The target was an SH3b domain-containing protein from Streptomyces.

Target sequence: MKKRARIAAAVAAPLLLSGATLTATAPAASAAPTGADACTHPSWSNKSPGKGTAKGSDAKVRTGPSEDCGVTATVGTSVVLQYHCWVKNSAGNKWTHVRIDGTQINGWVYNGNLDDGGSVHPDNKC

Starting binder: QELSIKELMEMLDEVVDRLVDKKLESEGMSLEDFKKLTEEDRKEFGKIQKELKKLYKKNGITLEFEPDYNDVVSILEWYEDVFGN

The two are predicted to dock like this:
Amino acid sequence: MKKRARIAAAVAAPLLLSGATLTATAPAASAAPTGADACTHPSWSNKSPGKGTAKGSDAKVRTGPSEDCGVTATVGTSVVLQYHCWVKNSAGNKWTHVRIDGTQINGWVYNGNLDDGGSVHPDNKC
Amino acid sequence: QELSIKELMEMLDEVVDRLVDKKLESEGMSLEDFKKLTEEDRKEFGKIQKELKKLYKKNGITLEFEPDYNDVVSILEWYEDVFGN
Repeated sequence: MKKRARIAAAVAAPLLLSGATLTATAPAASAAPTGADACTHPSWSNKSPGKGTAKGSDAKVRTGPSEDCGVTATVGTSVVLQYHCWVKNSAGNKWTHVRIDGTQINGWVYNGNLDDGGSVHPDNKC
Repeated sequence: QELSIKELMEMLDEVVDRLVDKKLESEGMSLEDFKKLTEEDRKEFGKIQKELKKLYKKNGITLEFEPDYNDVVSILEWYEDVFGN
């Protein structure tokens, strides 16, 4: 089993085998968000050989291709971002999936925040 | 004598692997026994992750969230959110 699959199985696995009753206190079982979830998590692959940096000021690296997605990390303008691929979100904005150079941190950056405008070539679309 | 980001990441990966193994093998275990089983690894994860956070910041990278270091599921979910996407 690959590491990601093992982690998913571990997160889902119950800790306590209940004798006569099930345990109801798993925090991961909190009610699913009800309303609009604007943060998506598109599949990605390493298509683009490009790289870039934050344009003029720090750039946010997010969990998905939207301003509504949480911020994993913020990178300064000297930090190299290795491009993977890009998507156009439902608002019509282009976002590039990146790895922060020198790390294993992945995420999404708004193309307008990248010095070269991000990944945009049709062949490098996720 | 400072460890590199790469060395700390390798150590973090090993601790996460041990936490995964323990979680997958924990069926039938009480919460108290599971906490005892994982205590050293959870503390080691916290030490490594906090050192990684310091090194990232020295290199212009600010991590914006942390796991609940006392909760193995939170640690594993954090690891996937930061490194697995």

All structures and effects described here were predicted by a model, and real binding may differ.

## Leu24 and Glu77

The first mutant changed the binder's Leu24 to Met and Glu77 to Phe, a combination expected to hurt badly. In helix 1, Leu24 had rested against the target's Ala9 and Ala10, whereas Met reached only Ala10. In helix 3, Phe77 still touched target Val11, but the binder's Tyr79 and Phe83 lost hydrogen bonds. Either change could have been responsible.

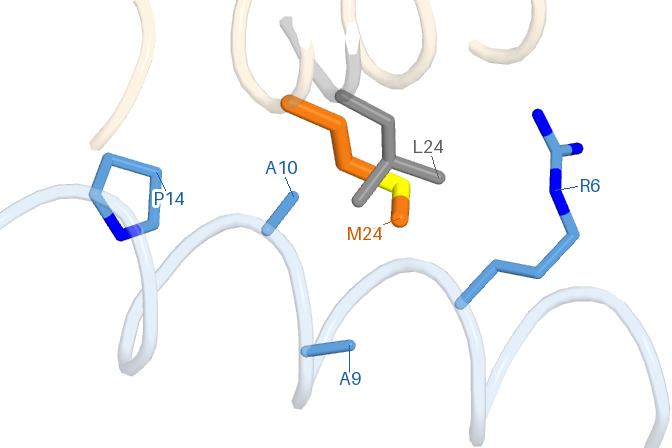
Leu24 to Met near target Ala9 and Ala10, with the old side chain gray, the new one orange and target residues blue. Here and below, any dashes link polar atoms that lie close in one sampled model; a bond that most other predictions lack is treated as absent in the text.

## Lys23

Changing Lys23 to Trp in helix 1 was expected to make little difference. Lysine had donated hydrogen bonds to the target backbone at Ala10 and Ala13. Tryptophan instead lay against target Ala10, Leu16 and Leu17, and nearby hydrophobic contacts were reshuffled. Gains and losses may have cancelled, and the starting design remained the parent.

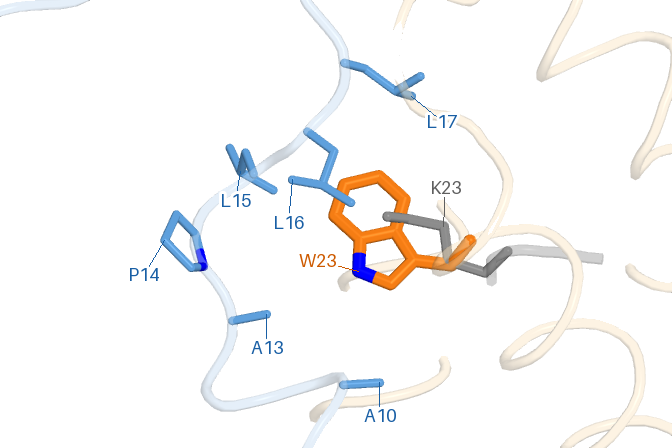
Lys23 to Trp beside target Ala10, Ala13, Leu16 and Leu17.

## Val20

Val20 to Asp, also in helix 1, was expected to hurt. Valine had fitted against the target's Arg6 and Ile7. Aspartate formed a salt bridge with target Arg4, but the binder shifted, and its Asp13 and Asp17 lost their salt bridges to target Lys3. The new charge pair apparently could not compensate.

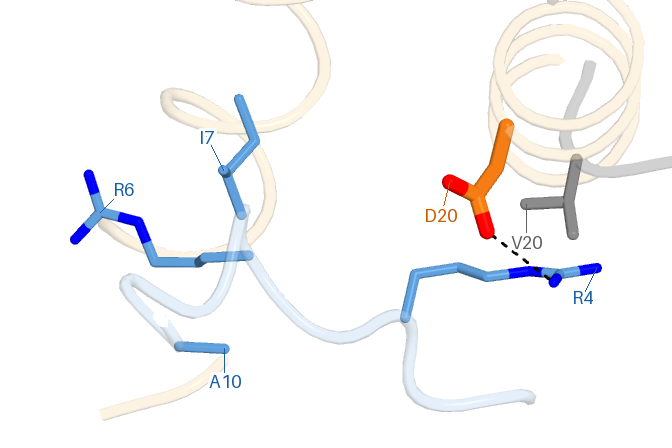
Val20 to Asp with target Arg4, Arg6 and Ile7.

## Leu31 and Ile61

The next mutant combined Leu31 to Asp with Ile61 to Phe and was expected to hurt. On the binder's strand, Phe61 kept isoleucine's contacts with target Val75, Val79 and Ile100 and added Thr103 and Ile105. In helix 2, however, Asp31 gave up leucine's contact with target Leu15, a poor partner for a charge. The binder's Tyr56 also lost target Thr103, so the larger ring may have carried its own cost.

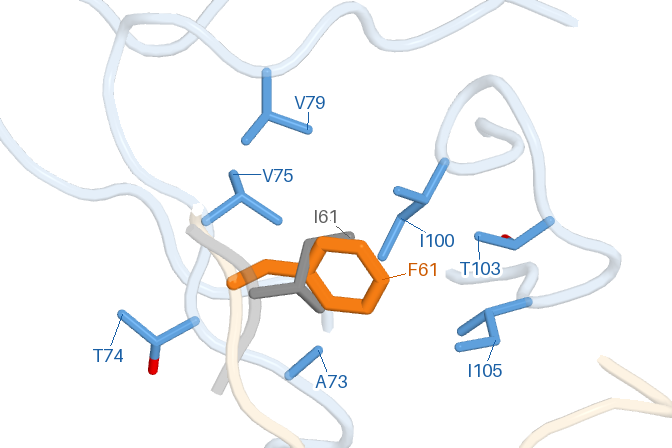
Ile61 to Phe among target Val75, Val79, Ile100, Thr103 and Ile105.

## Leu76

In helix 3, Leu76 to Phe was expected to help. Leucine had touched only Val11 on the target's helix, while the ring spanned Ile7, Ala10 and Val11. Fuller coverage of this nonpolar face was a plausible reason, and the binder's Asp81 also gained a backbone hydrogen bond to target Thr72. This mutant became the parent.

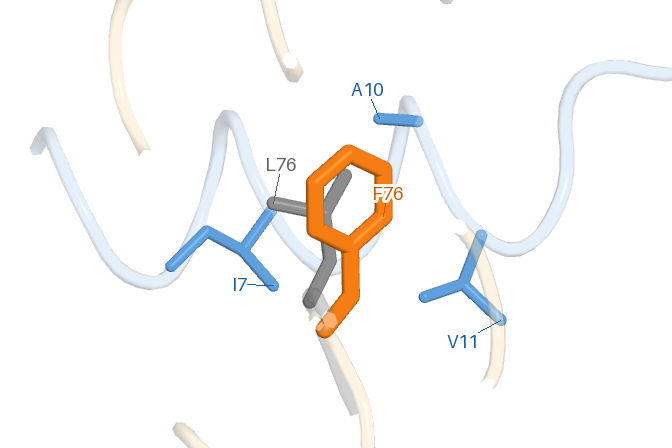
Leu76 to Phe beside target Ile7, Ala10 and Val11.

## Phe34

With Phe76 in place, Phe34 to Tyr was expected to hurt considerably. Phenylalanine in helix 2 had leaned on the target's Leu15, but tyrosine found no lasting partner on the target. Far along the chain, the binder's Asn85 lost its backbone hydrogen bond to target His97, suggesting an effect beyond the added hydroxyl's immediate surroundings.

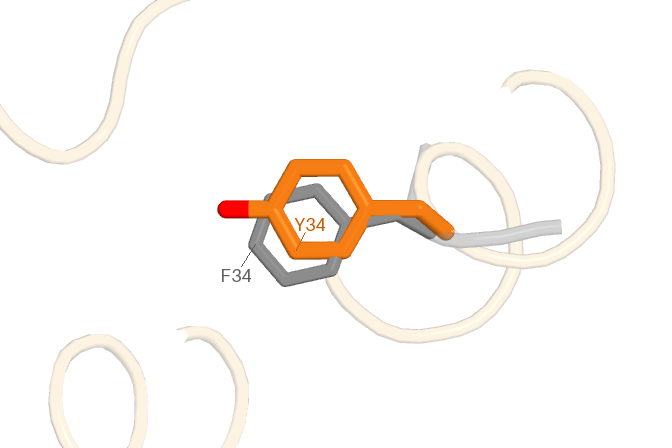
Phe34 to Tyr, with the old binder overlaid on the new pose and no target residue near enough to draw.

## Gly60 and Glu80

Together, Gly60 to Val and Glu80 to Met were expected to hurt severely. Gly60, just before the strand, had shared a backbone hydrogen bond with target Gly76, while Glu80 in helix 3 had paired with target Arg4 and touched Ile7. The mutant could not be placed reliably on the target. Valine may have strained a turn suited to glycine, and methionine could not form a salt bridge, but their effects were not separated.

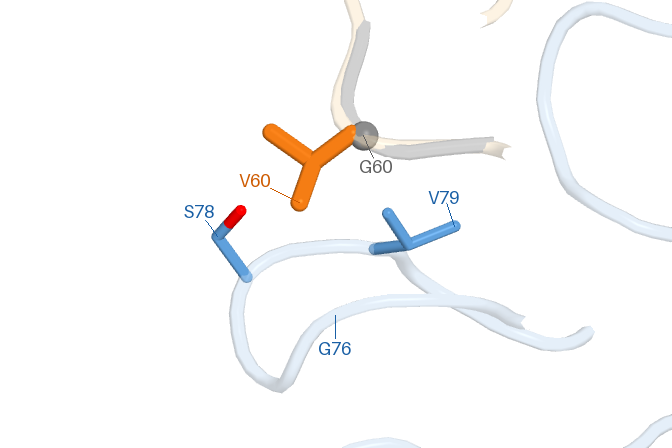
Gly60 to Val near target Gly76, Ser78 and Val79.

## Glu64 and Asn85

Two loop changes, Glu64 to Phe and Asn85 to Leu, were expected to hurt a great deal. Phe64 preserved the backbone pairing with target Thr72 but lost glutamate's hydrogen bond to Thr74. At the binder's tip, Leu85 left target Trp44, Thr63 and His97 for Arg4, which lost its salt bridge to the binder's Glu80. Disrupted polar contacts at either site could have explained the result.

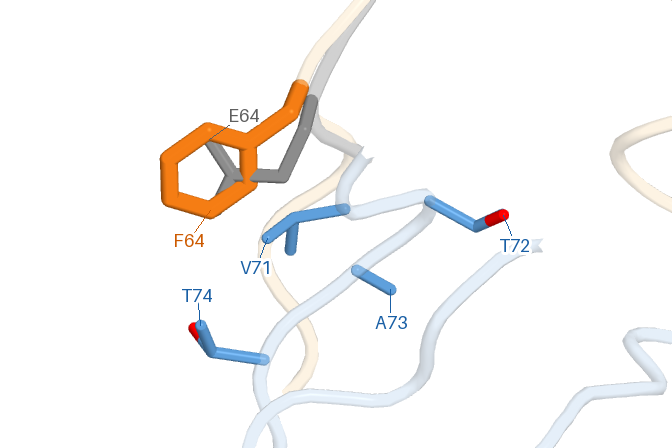
Glu64 to Phe alongside target Val71, Thr72, Ala73 and Thr74.

## Ile5 and Phe65

A mutant carrying Ile5 to Glu and Phe65 to Lys was expected to help, and both changes were kept. Ile5 in helix 1 had only grazed target Gly102, and Glu stayed at the fringe of Gly102, Thr103 and Gln104. In the loop after the strand, Lys65 traded phenylalanine's packing against target Thr72 for glancing contacts with Thr63, Val71 and Thr72. These contacts did not explain the gain.

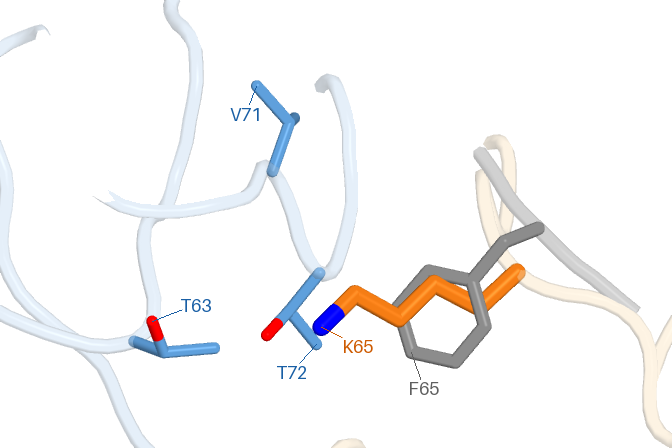
Phe65 to Lys near target Thr63, Val71 and Thr72.

## Leu63 and Phe83

Changing Leu63 to Asn and Phe83 to Asn was expected to hurt greatly. Leu63 on the strand had hardly reached the target, whereas Phe83 in helix 3 had covered target Gln104 and Ile105. No dependable arrangement of the complex emerged for the mutant. Losing both hydrophobic side chains may have weakened the interface, the binder's own fold, or both.

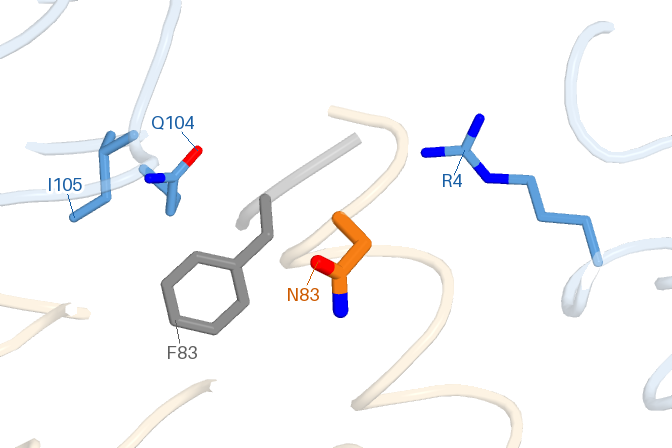
Phe83 to Asn with target Arg4, Gln104 and Ile105.

## Val20 revisited

On the parent now carrying Glu5, Lys65 and Phe76, Val20 to Asp was expected to hurt. Valine had contacted target Arg6, Ile7 and Ala10. Aspartate paired with Arg6 and still touched Ile7, but both it and the binder's Lys23 lost Ala10. In two backgrounds, then, a small hydrophobic residue seemed more useful here than a salt bridge.

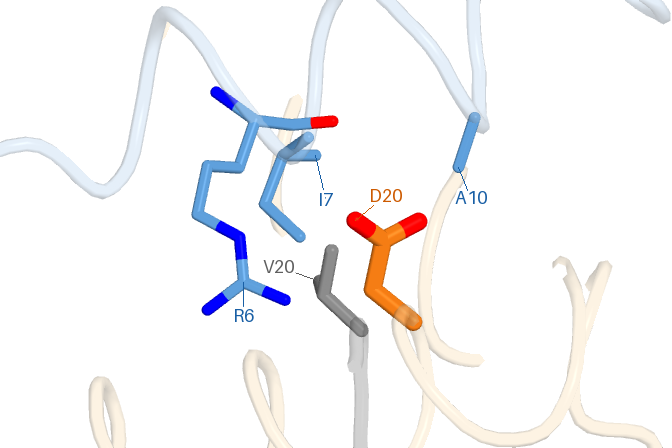
Val20 to Asp beside target Arg6, Ile7 and Ala10.

## Glu5

Reversing a charge, Glu5 to Lys, was expected to hurt substantially. Glutamate had skimmed target Gly102, Thr103 and Gln104, and lysine skimmed only Gly102, too small a difference to account for the outcome. Longer-range electrostatics may have mattered, as may the general preference for acidic residues near the start of a helix.

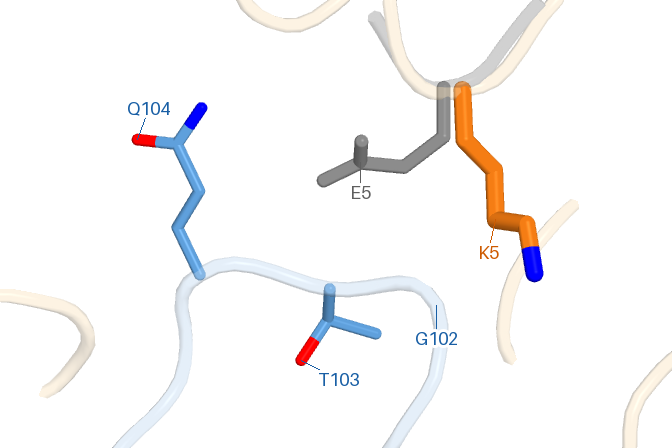
Glu5 to Lys near target Gly102, Thr103 and Gln104.

## Met29 and Phe76

Met29 to Lys, paired with the reversion of Phe76 to Leu, was expected to be roughly neutral. Lys29, in a loop, lost methionine's faint contact with target Leu15 and Leu16. Leu76 withdrew from target Ile7 and Ala10 to Val11 alone, where the binder's Glu77 regained contact. Either the ring mattered less in this background or Lys29 offset its loss. The parent kept Met29 and Phe76.

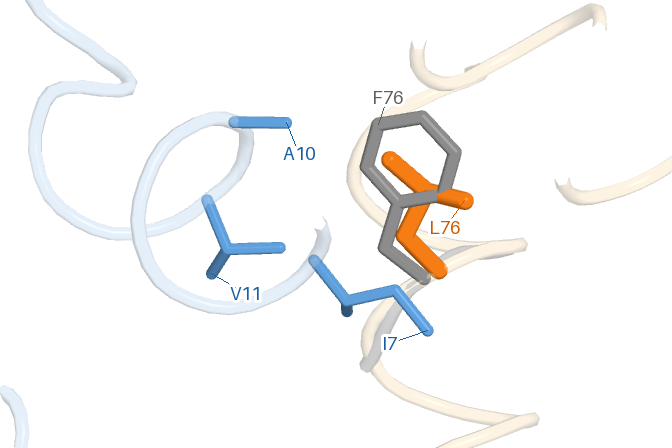
Phe76 to Leu beside target Ile7, Ala10 and Val11.

## Phe34 revisited

Tried with Glu5 and Lys65 present, Phe34 to Tyr was expected neither to help nor to hurt. This time tyrosine held the ring's contact with target Leu15, although the binder's Leu31 lost its own. Keeping a ring on Leu15 may have distinguished this mutant from the earlier one. Phe34 stayed.

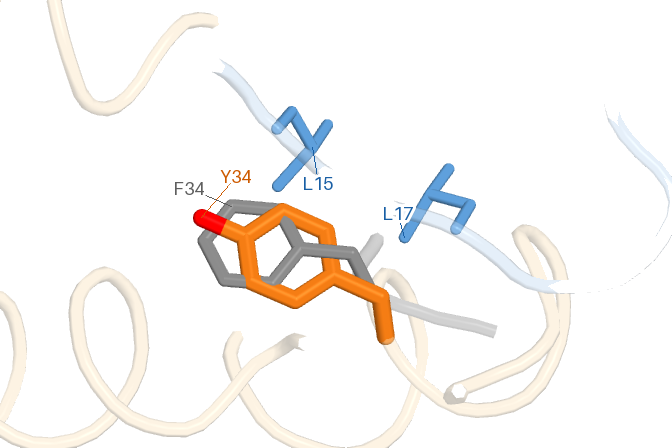
Phe34 to Tyr with target Leu15 and Leu17.

## Glu77 and Gly84

Glu77 to Lys and Gly84 to Leu, both in helix 3, were expected to help. Lys77 settled against target Val11, which glutamate had only brushed. Leu84 kept glycine's backbone hydrogen bond to target Arg4, added one to Trp44, and supplied a side chain to lie against Arg4. The binder's Lys65 and Asp81 also packed more closely with the target. Either change might have improved the fit, and both passed into the parent.

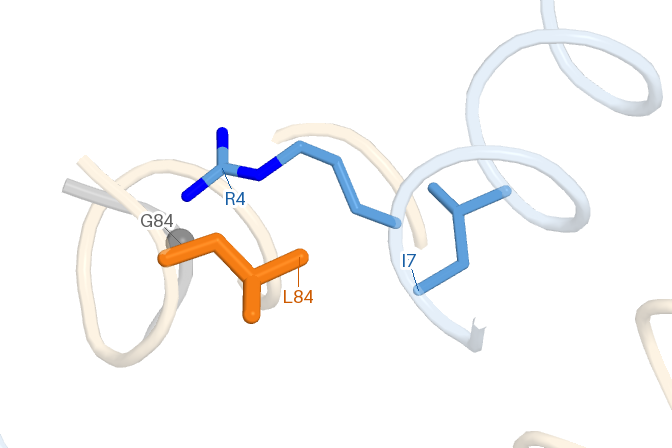
Gly84 to Leu near target Arg4 and Ile7.

## Phe83

On its own, Phe83 to His was expected to hurt. Phenylalanine had lain across target Gln104 and Ile105 and made a backbone hydrogen bond to Asn106. The smaller, more polar histidine scarcely reached the first two and lost that bond. The binder's Leu84 and Asn85 also lost hydrogen bonds to target Trp44 and Trp108, suggesting that Phe83 steadied the end of the chain.

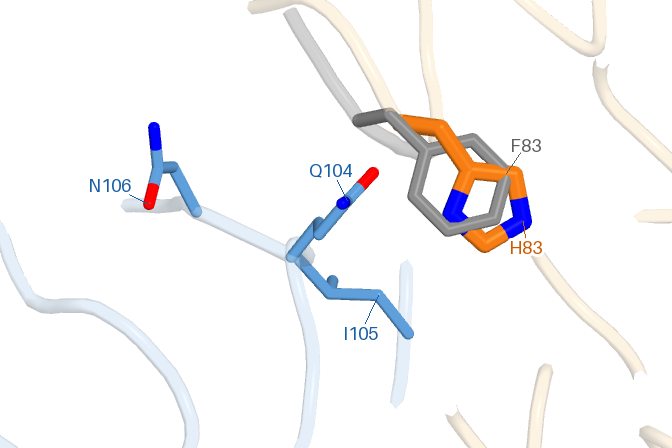
Phe83 to His beside target Gln104, Ile105 and Asn106.

## What the target wanted

The best design carried Ile5 to Glu, Phe65 to Lys, Leu76 to Phe, Glu77 to Lys and Gly84 to Leu. Together these were expected to help greatly relative to the start, and the interface was predicted with confidence.

Final binder: QELSEKELMEMLDEVVDRLVDKKLESEGMSLEDFKKLTEEDRKEFGKIQKELKKLYKKNGITLEKEPDYNDVVSIFKWYEDVFLN

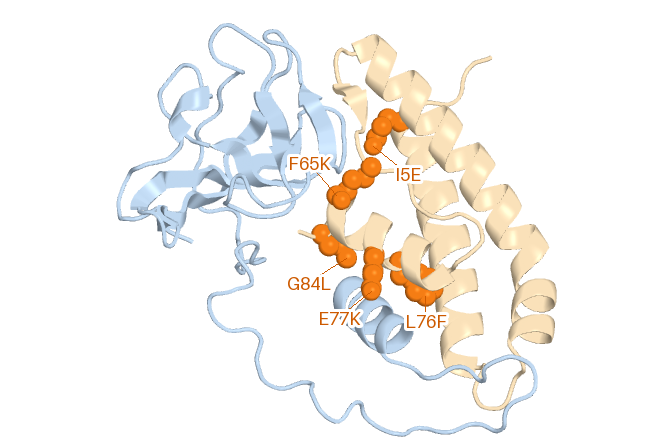
The final complex, with the target pale blue, the binder pale orange and side chains that differ from the start as orange spheres.

Along the target's helix and the following loop, the predictions favored nonpolar packing: binder Val20 and Leu24 around target Ala10, Phe76 and the hydrocarbon stem of Lys77 on target Val11, and Leu31 and Phe34 on target Leu15. The acidic Asp13, Asp17 and Asp21 on the binder complemented the target's Lys3 and Arg6.

On the target's strands and adjoining loops, the favored designs used backbone hydrogen bonds from binder Gly60, Thr62 and Glu64, with hydrophobic support from Ile61, Val82 and Phe83. They also preferred glutamate to lysine at binder position 5, and accommodated lysine at 65 and leucine at 84.

The predictions argued against aspartate at binder position 20, even with a new salt bridge, and against smaller polar residues at 83. Tyrosine at 34 was neutral at best. Changes at 24, 31, 60, 61, 63, 64, 80 and 85 fared poorly but were tried only in pairs, so keeping their original side chains was a cautious choice rather than a demonstrated requirement.